Mutating a nanobody against a GntR-type protein

The nanobody covered a patch of helices and loops on an HTH gntR-type domain-containing protein from Arthrobacter. Much of this surface was greasy, built from leucines, isoleucines and a proline, with an arginine and a serine offering polar footholds.

The target sequence was: MLIRLTPDNASPLHEQIAGAIRQGILEGSLVDGERLPAAKALGESLGVSLHTVLHAYQDLRGQGLIELRRGRGAVVTAPETASREHATRILDEAARQLAGLGLSTETTLALFRQRLDRGKAS

The starting nanobody, 125 residues long, was: QVQLVESGGGSVQAGGSLRLSCAASGRTISTYHMAWFRQAPGKERENVAVISWDGDSTYYAESVKGRFTISRDNAKNTVYLQMNSLKPEDTAVYYCAALLVIQGRRGGPRDYAYWGQGTQVTVSS

Residues are numbered sequentially along each chain, not by an antibody scheme. All structures and binding effects here were predicted by computation, and none was measured. Each mutant was made from the current lead, initially the starting nanobody, and compared with it.

The first mutant was Leu100Tyr/Ile102Val, in CDR3. Leu100 had rested on the target's Leu46, and Ile102 on its Ile3, Ile21 and Leu42. The pair was predicted to impair binding, and the mutant could not be placed reliably on the target. A bulkier ring at one position and a shorter side chain at the other may have spoiled the hydrophobic fit.

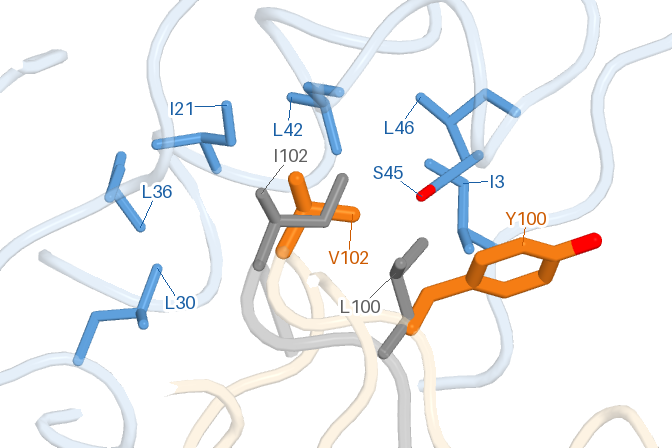
Leu100Tyr/Ile102Val near target Ile3, Ile21, Leu42 and Leu46, with old side chains gray, new ones orange and target residues blue. These views use one predicted model apiece and draw its polar contacts as dashes; the discussion ignores those that don't recur across predictions.

Val101Thr/Ile102Val/Arg106Asn shortened Ile102 again, along with changing Val101, which lay against target Pro37, and Arg106, which had no lasting contact. A predicted loss followed, with the binding position uncertain. Threonine resembles valine in shape but carries a hydroxyl, which may be unwelcome on a greasy surface. Ile102Val was shared with the previous mutant, making it another suspect.

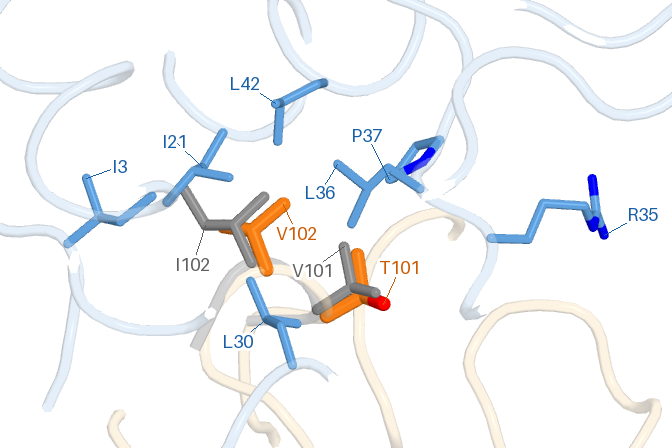
Ile102Val and Val101Thr beside target Ile3, Ile21, Pro37 and Leu42.

In Tyr32Gln/Leu100Val/Gly104Arg, the nanobody exchanged a tyrosine that grazed target Ser45, the leucine on target Leu46, and a glycine at the edge of target Ser29 and Leu30. This was predicted to destabilize the complex severely. No dependable arrangement emerged. Valine may have been too short to reach Leu46, or arginine too large for the glycine's place.

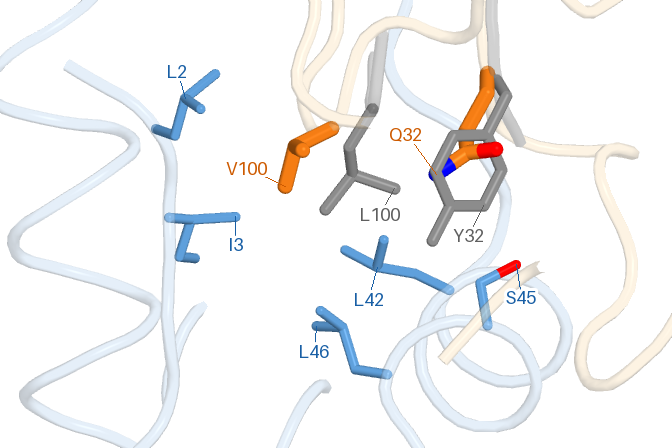
Leu100Val and Tyr32Gln, laid onto the earlier design's pose, near target Ile3, Ser45 and Leu46.

Next came Arg27Ser/Val101Phe/Arg105Tyr. Arg27 had hydrogen-bonded to the backbone of target Ser45, Val101 had met target Pro37, and Arg105 had brushed target Ser29. The combination was predicted to improve binding and became the current lead. Phe101 spread across the target's Ile21, Leu30, Leu36, Pro37 and Leu42, while Ser27 only skimmed the surface and Tyr105 found no regular partner. The nanobody's Ile102 traded target Leu42 for Ala20, and its Gln103 left target Leu2. The ring probably covered hydrophobic surface that valine could not reach, although its contribution was not isolated.

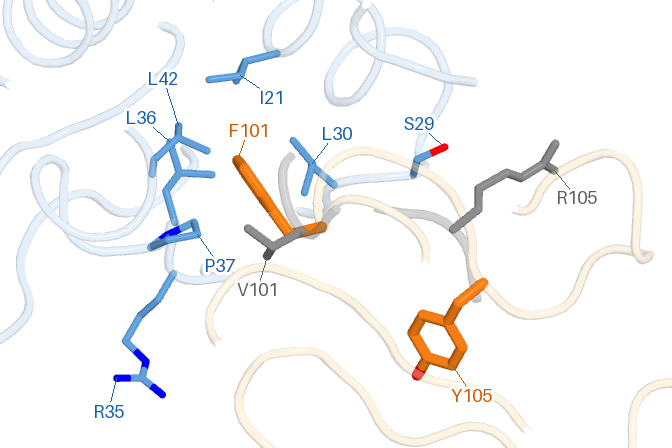
Val101Phe and Arg105Tyr with target Ile21, Ser29, Leu30, Leu36, Pro37 and Leu42.

Thr28Gln/Asp54Ala replaced a threonine lightly touching target Ala41, Glu44 and Ser45, and an aspartate that formed a salt bridge with target Arg35. Predicted binding was essentially unchanged, so the lead stayed. Gln28 remained peripheral, Ala54 merely grazed Arg35, and the nanobody's Ile102 picked up target Leu30. The salt bridge looked dispensable, perhaps because the nanobody's Asp56 could pair with the same arginine.

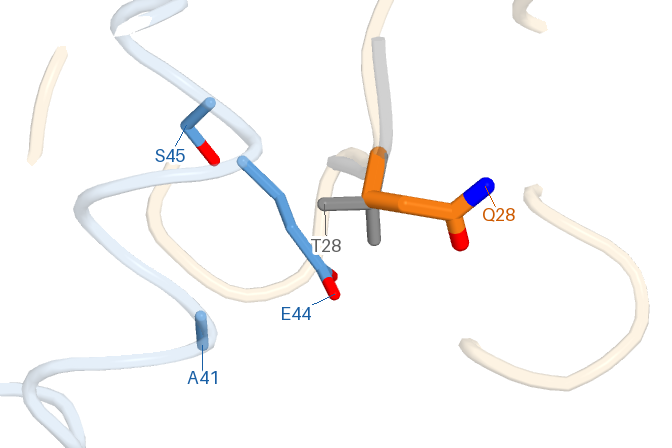
Thr28Gln next to target Ala41, Glu44 and Ser45.

Ser27Arg/Phe101Val/Gln103Ser restored two starting residues and shortened a third. Ser27 had skimmed target Glu44 and Ser45, Phe101 had covered the hydrophobic cluster, and Gln103 had lain against target Met1, hydrogen-bonding to its backbone. The result was a large predicted loss, without a trustworthy model of the complex. Giving up the ring's coverage was a likely cause, and serine may also have fallen short of Met1.

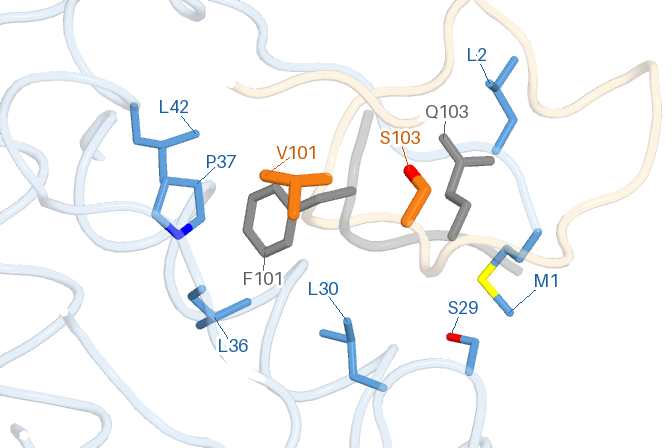
Phe101Val and Gln103Ser among target Met1, Leu30, Leu36, Pro37 and Leu42.

Leu100Pro/Gly104Leu altered a leucine that now sat on target Ile3 and a glycine whose backbone hydrogen-bonded to target Ser29. The mutant was predicted to bind much more weakly, and its placement was unresolved. Proline restricts the backbone, while glycine permits turns that other residues resist, so either mutation could have distorted CDR3.

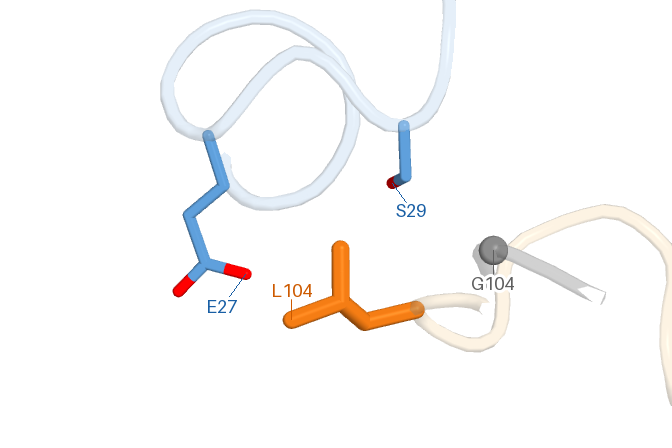
Gly104Leu near target Glu27 and Ser29.

Ser27Asn/Thr31Ser lay in CDR1. Ser27 had made only glancing contact, whereas Thr31 had touched target Pro37, Ala41, Leu42 and Ser45 and hydrogen-bonded to that serine. With a large predicted gain, this mutant took over as the current lead. Asn27 hydrogen-bonded to the backbone of Ser45, and Ser31 bonded to Ser45 through both side chain and backbone while staying against Pro37 and Leu42. The nanobody's unchanged Thr28 also gained hydrogen bonds to Ser45 and the backbone of target Glu44. Together, the mutations seem to have let the loop settle around the end of this helix, where exposed backbone groups welcome polar partners.

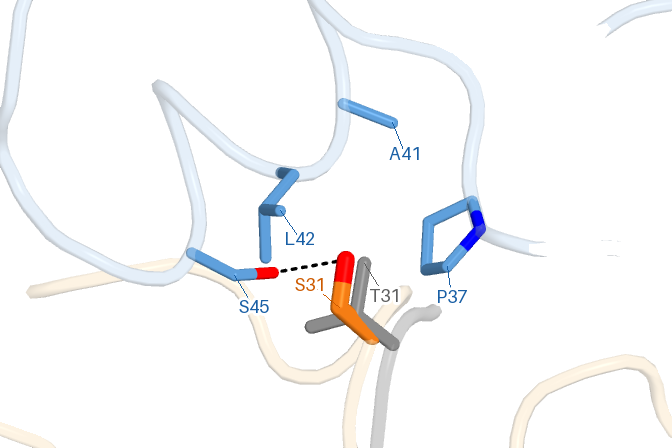
Thr31Ser beside target Pro37, Ala41, Leu42 and Ser45.

Phe101Tyr/Tyr112Asp added a hydroxyl to the ring in the hydrophobic cluster and replaced a tyrosine that just reached target Leu2. It was predicted to impair binding sharply, and no convincing bound position was found. Burying a hydroxyl without a partner is costly, which might explain the result, but the new charge at 112 could also have unsettled the loop.

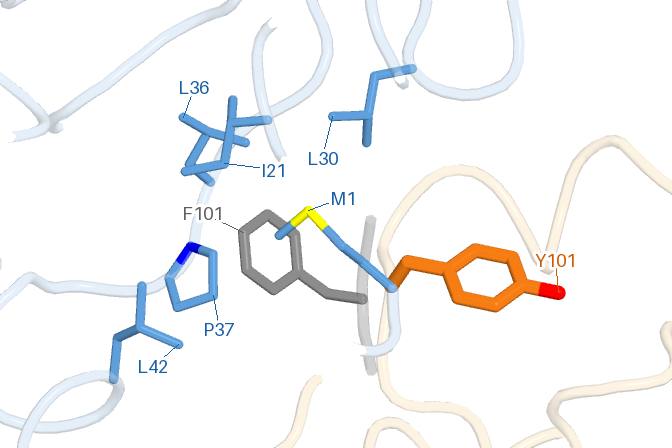
Phe101Tyr amid target Ile21, Leu30, Leu36, Pro37 and Leu42.

Before Ile29Asn/Ser30Tyr, the nanobody's Ile29 had brushed target Ser45 and its Ser30 had hydrogen-bonded to it. The mutations were predicted to destabilize the complex substantially. Asn29 made no persistent contact, and Tyr30 leaned on target Ala41 instead of bonding to Ser45. Although the nanobody's Asn27 gained contact with target Glu44, its Thr28 lost hydrogen bonds to Glu44 and Ser45. The added packing apparently could not pay for the disrupted polar network.

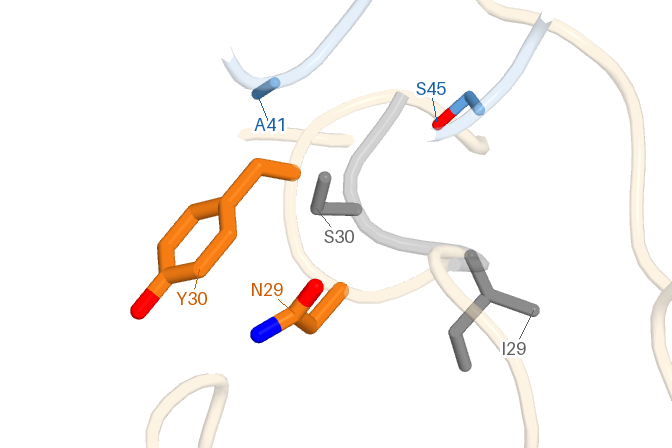
Ser30Tyr and Ile29Asn near target Ala41 and Ser45.

Phe101Val/Gln103Ile removed the ring from the hydrophobic cluster and the glutamine from target Met1. Predicted binding fell steeply, leaving the nanobody's position in doubt. Valine offers less surface than phenylalanine, and isoleucine's side chain cannot hydrogen-bond, so both changes plausibly contributed.

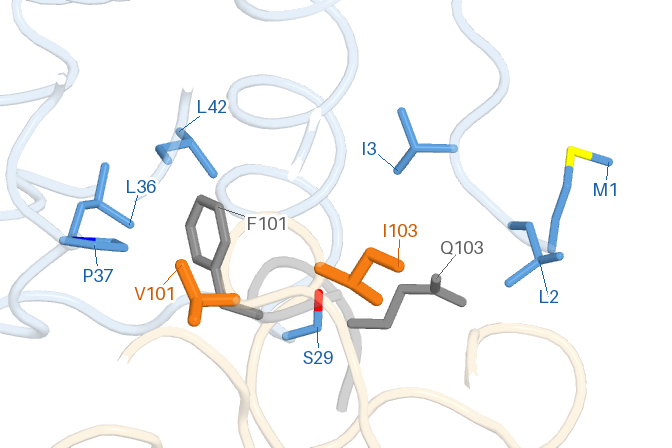
Phe101Val and Gln103Ile with target Met1, Leu36, Pro37 and Leu42.

Asn27Ser/Gln103Thr shortened residues that hydrogen-bonded to the target backbone at Ser45 and Met1, respectively. The predicted loss was large. Thr103 kept the contacts with Met1, but Ser27 touched Ser45 without bonding to it. The nanobody's Thr28 lost its bonds to the backbone of target Glu44 and Ser45, and its Ser30 lost its bond to Ser45. Because the damage clustered in CDR1, Asn27 probably helped hold that loop in place.

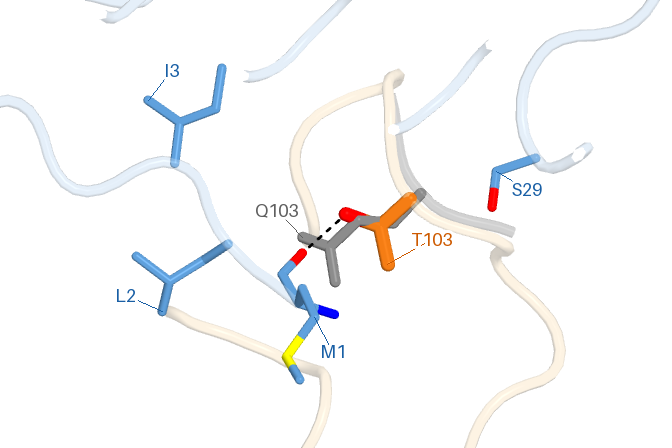
Gln103Thr beside target Met1, Leu2, Ile3 and Ser29.

Tyr32Met/Leu100Ile/Tyr112Leu involved a tyrosine that now lay against target Ser45 and bonded to its backbone, a leucine on target Ile3 and Leu46, and the tyrosine near target Leu2. It was predicted to impair binding heavily, and the modelled complex was unreliable. Methionine lacks tyrosine's hydroxyl, and isoleucine branches closer to the backbone than leucine, so bonding and shape may both have suffered.

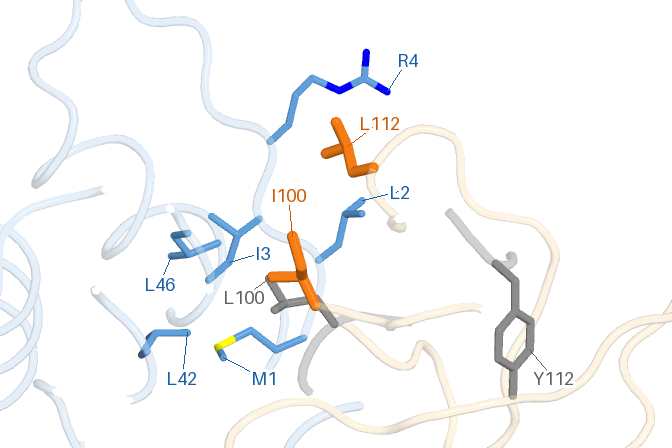
Leu100Ile and Tyr112Leu near target Leu2, Ile3 and Leu46.

Thr28Lys/Tyr32Thr/Phe101Met changed the threonine bonded to target Glu44 and Ser45, the tyrosine on Ser45, and the ring in the hydrophobic cluster. The prediction was a much less stable complex, with no clear docking position. Both the polar network and the greasy contact may have been disturbed, so no single mutation could be blamed.

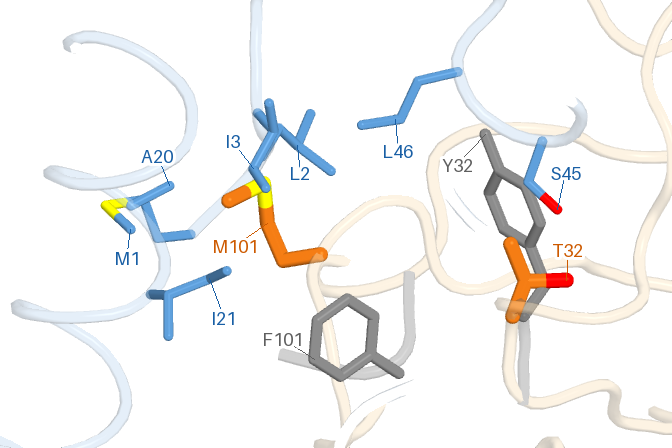
Phe101Met and Tyr32Thr, laid onto the earlier design's pose, with target Ile21, Ser45 and Leu46.

Asn27Arg/Trp53Ser replaced the asparagine bonded to target Ser45 and a CDR2 tryptophan resting on target Leu36 and Pro37. This brought a major predicted loss and an uncertain placement. Arginine had bonded to Ser45 in the starting design but may not have suited the tighter CDR1 network, and serine could hardly cover the tryptophan's footprint.

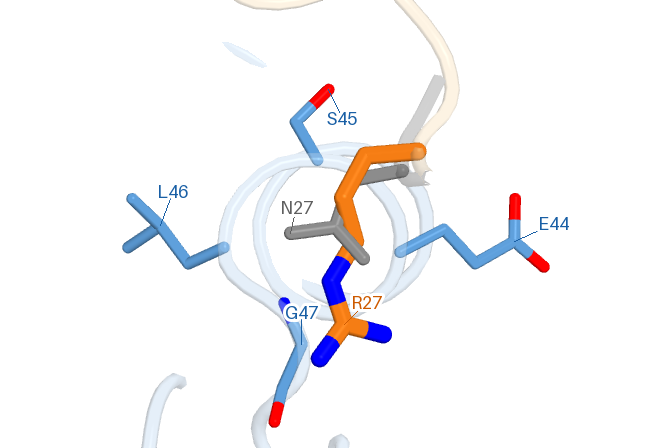
Asn27Arg, laid onto the earlier design's pose, beside target Glu44, Ser45, Leu46 and Gly47.

The best design overall was therefore the Ser27Asn/Thr31Ser mutant, which differed from the start by Arg27Asn/Thr31Ser/Val101Phe/Arg105Tyr. It was predicted to bind far better than the starting nanobody, with a confidently modelled interface.

Its sequence was: QVQLVESGGGSVQAGGSLRLSCAASGNTISSYHMAWFRQAPGKERENVAVISWDGDSTYYAESVKGRFTISRDNAKNTVYLQMNSLKPEDTAVYYCAALLFIQGYRGGPRDYAYWGQGTQVTVSS

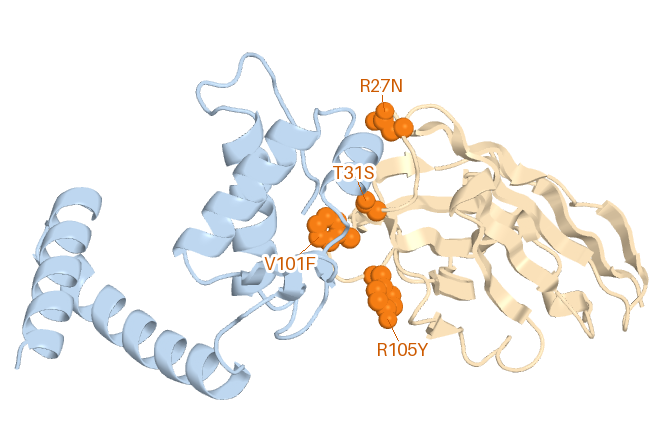
The whole final complex, with the target pale blue, the nanobody pale orange and side chains that differ from the start as orange spheres.

On this target, the predictions favored a hydrophobic CDR3 paired with a polar CDR1. Nanobody position 101 was best served by phenylalanine, covering target Ile21, Leu30, Leu36, Pro37 and Leu42, flanked by Leu100 on target Ile3 and Leu46 and Ile102 on target Ala20 and Ile21. In CDR1, the compact hydrogen-bonding residues Asn27, Thr28, Ser30 and Ser31, joined by Tyr32, gathered around target Ser45. The nanobody's Trp53 covered target Leu36 and Pro37, its Asp56 paired with target Arg35, and its Gln103 held target Met1. Its Asp54 seemed optional, and Tyr105 had no evident role at the interface.

The predictions argued against shrinking the hydrophobic side chains or making them polar, putting proline at 100, replacing Gly104, or crowding the finished CDR1 network with large residues. Since every mutant combined mutations, these preferences are firmer for each patch than for any single position.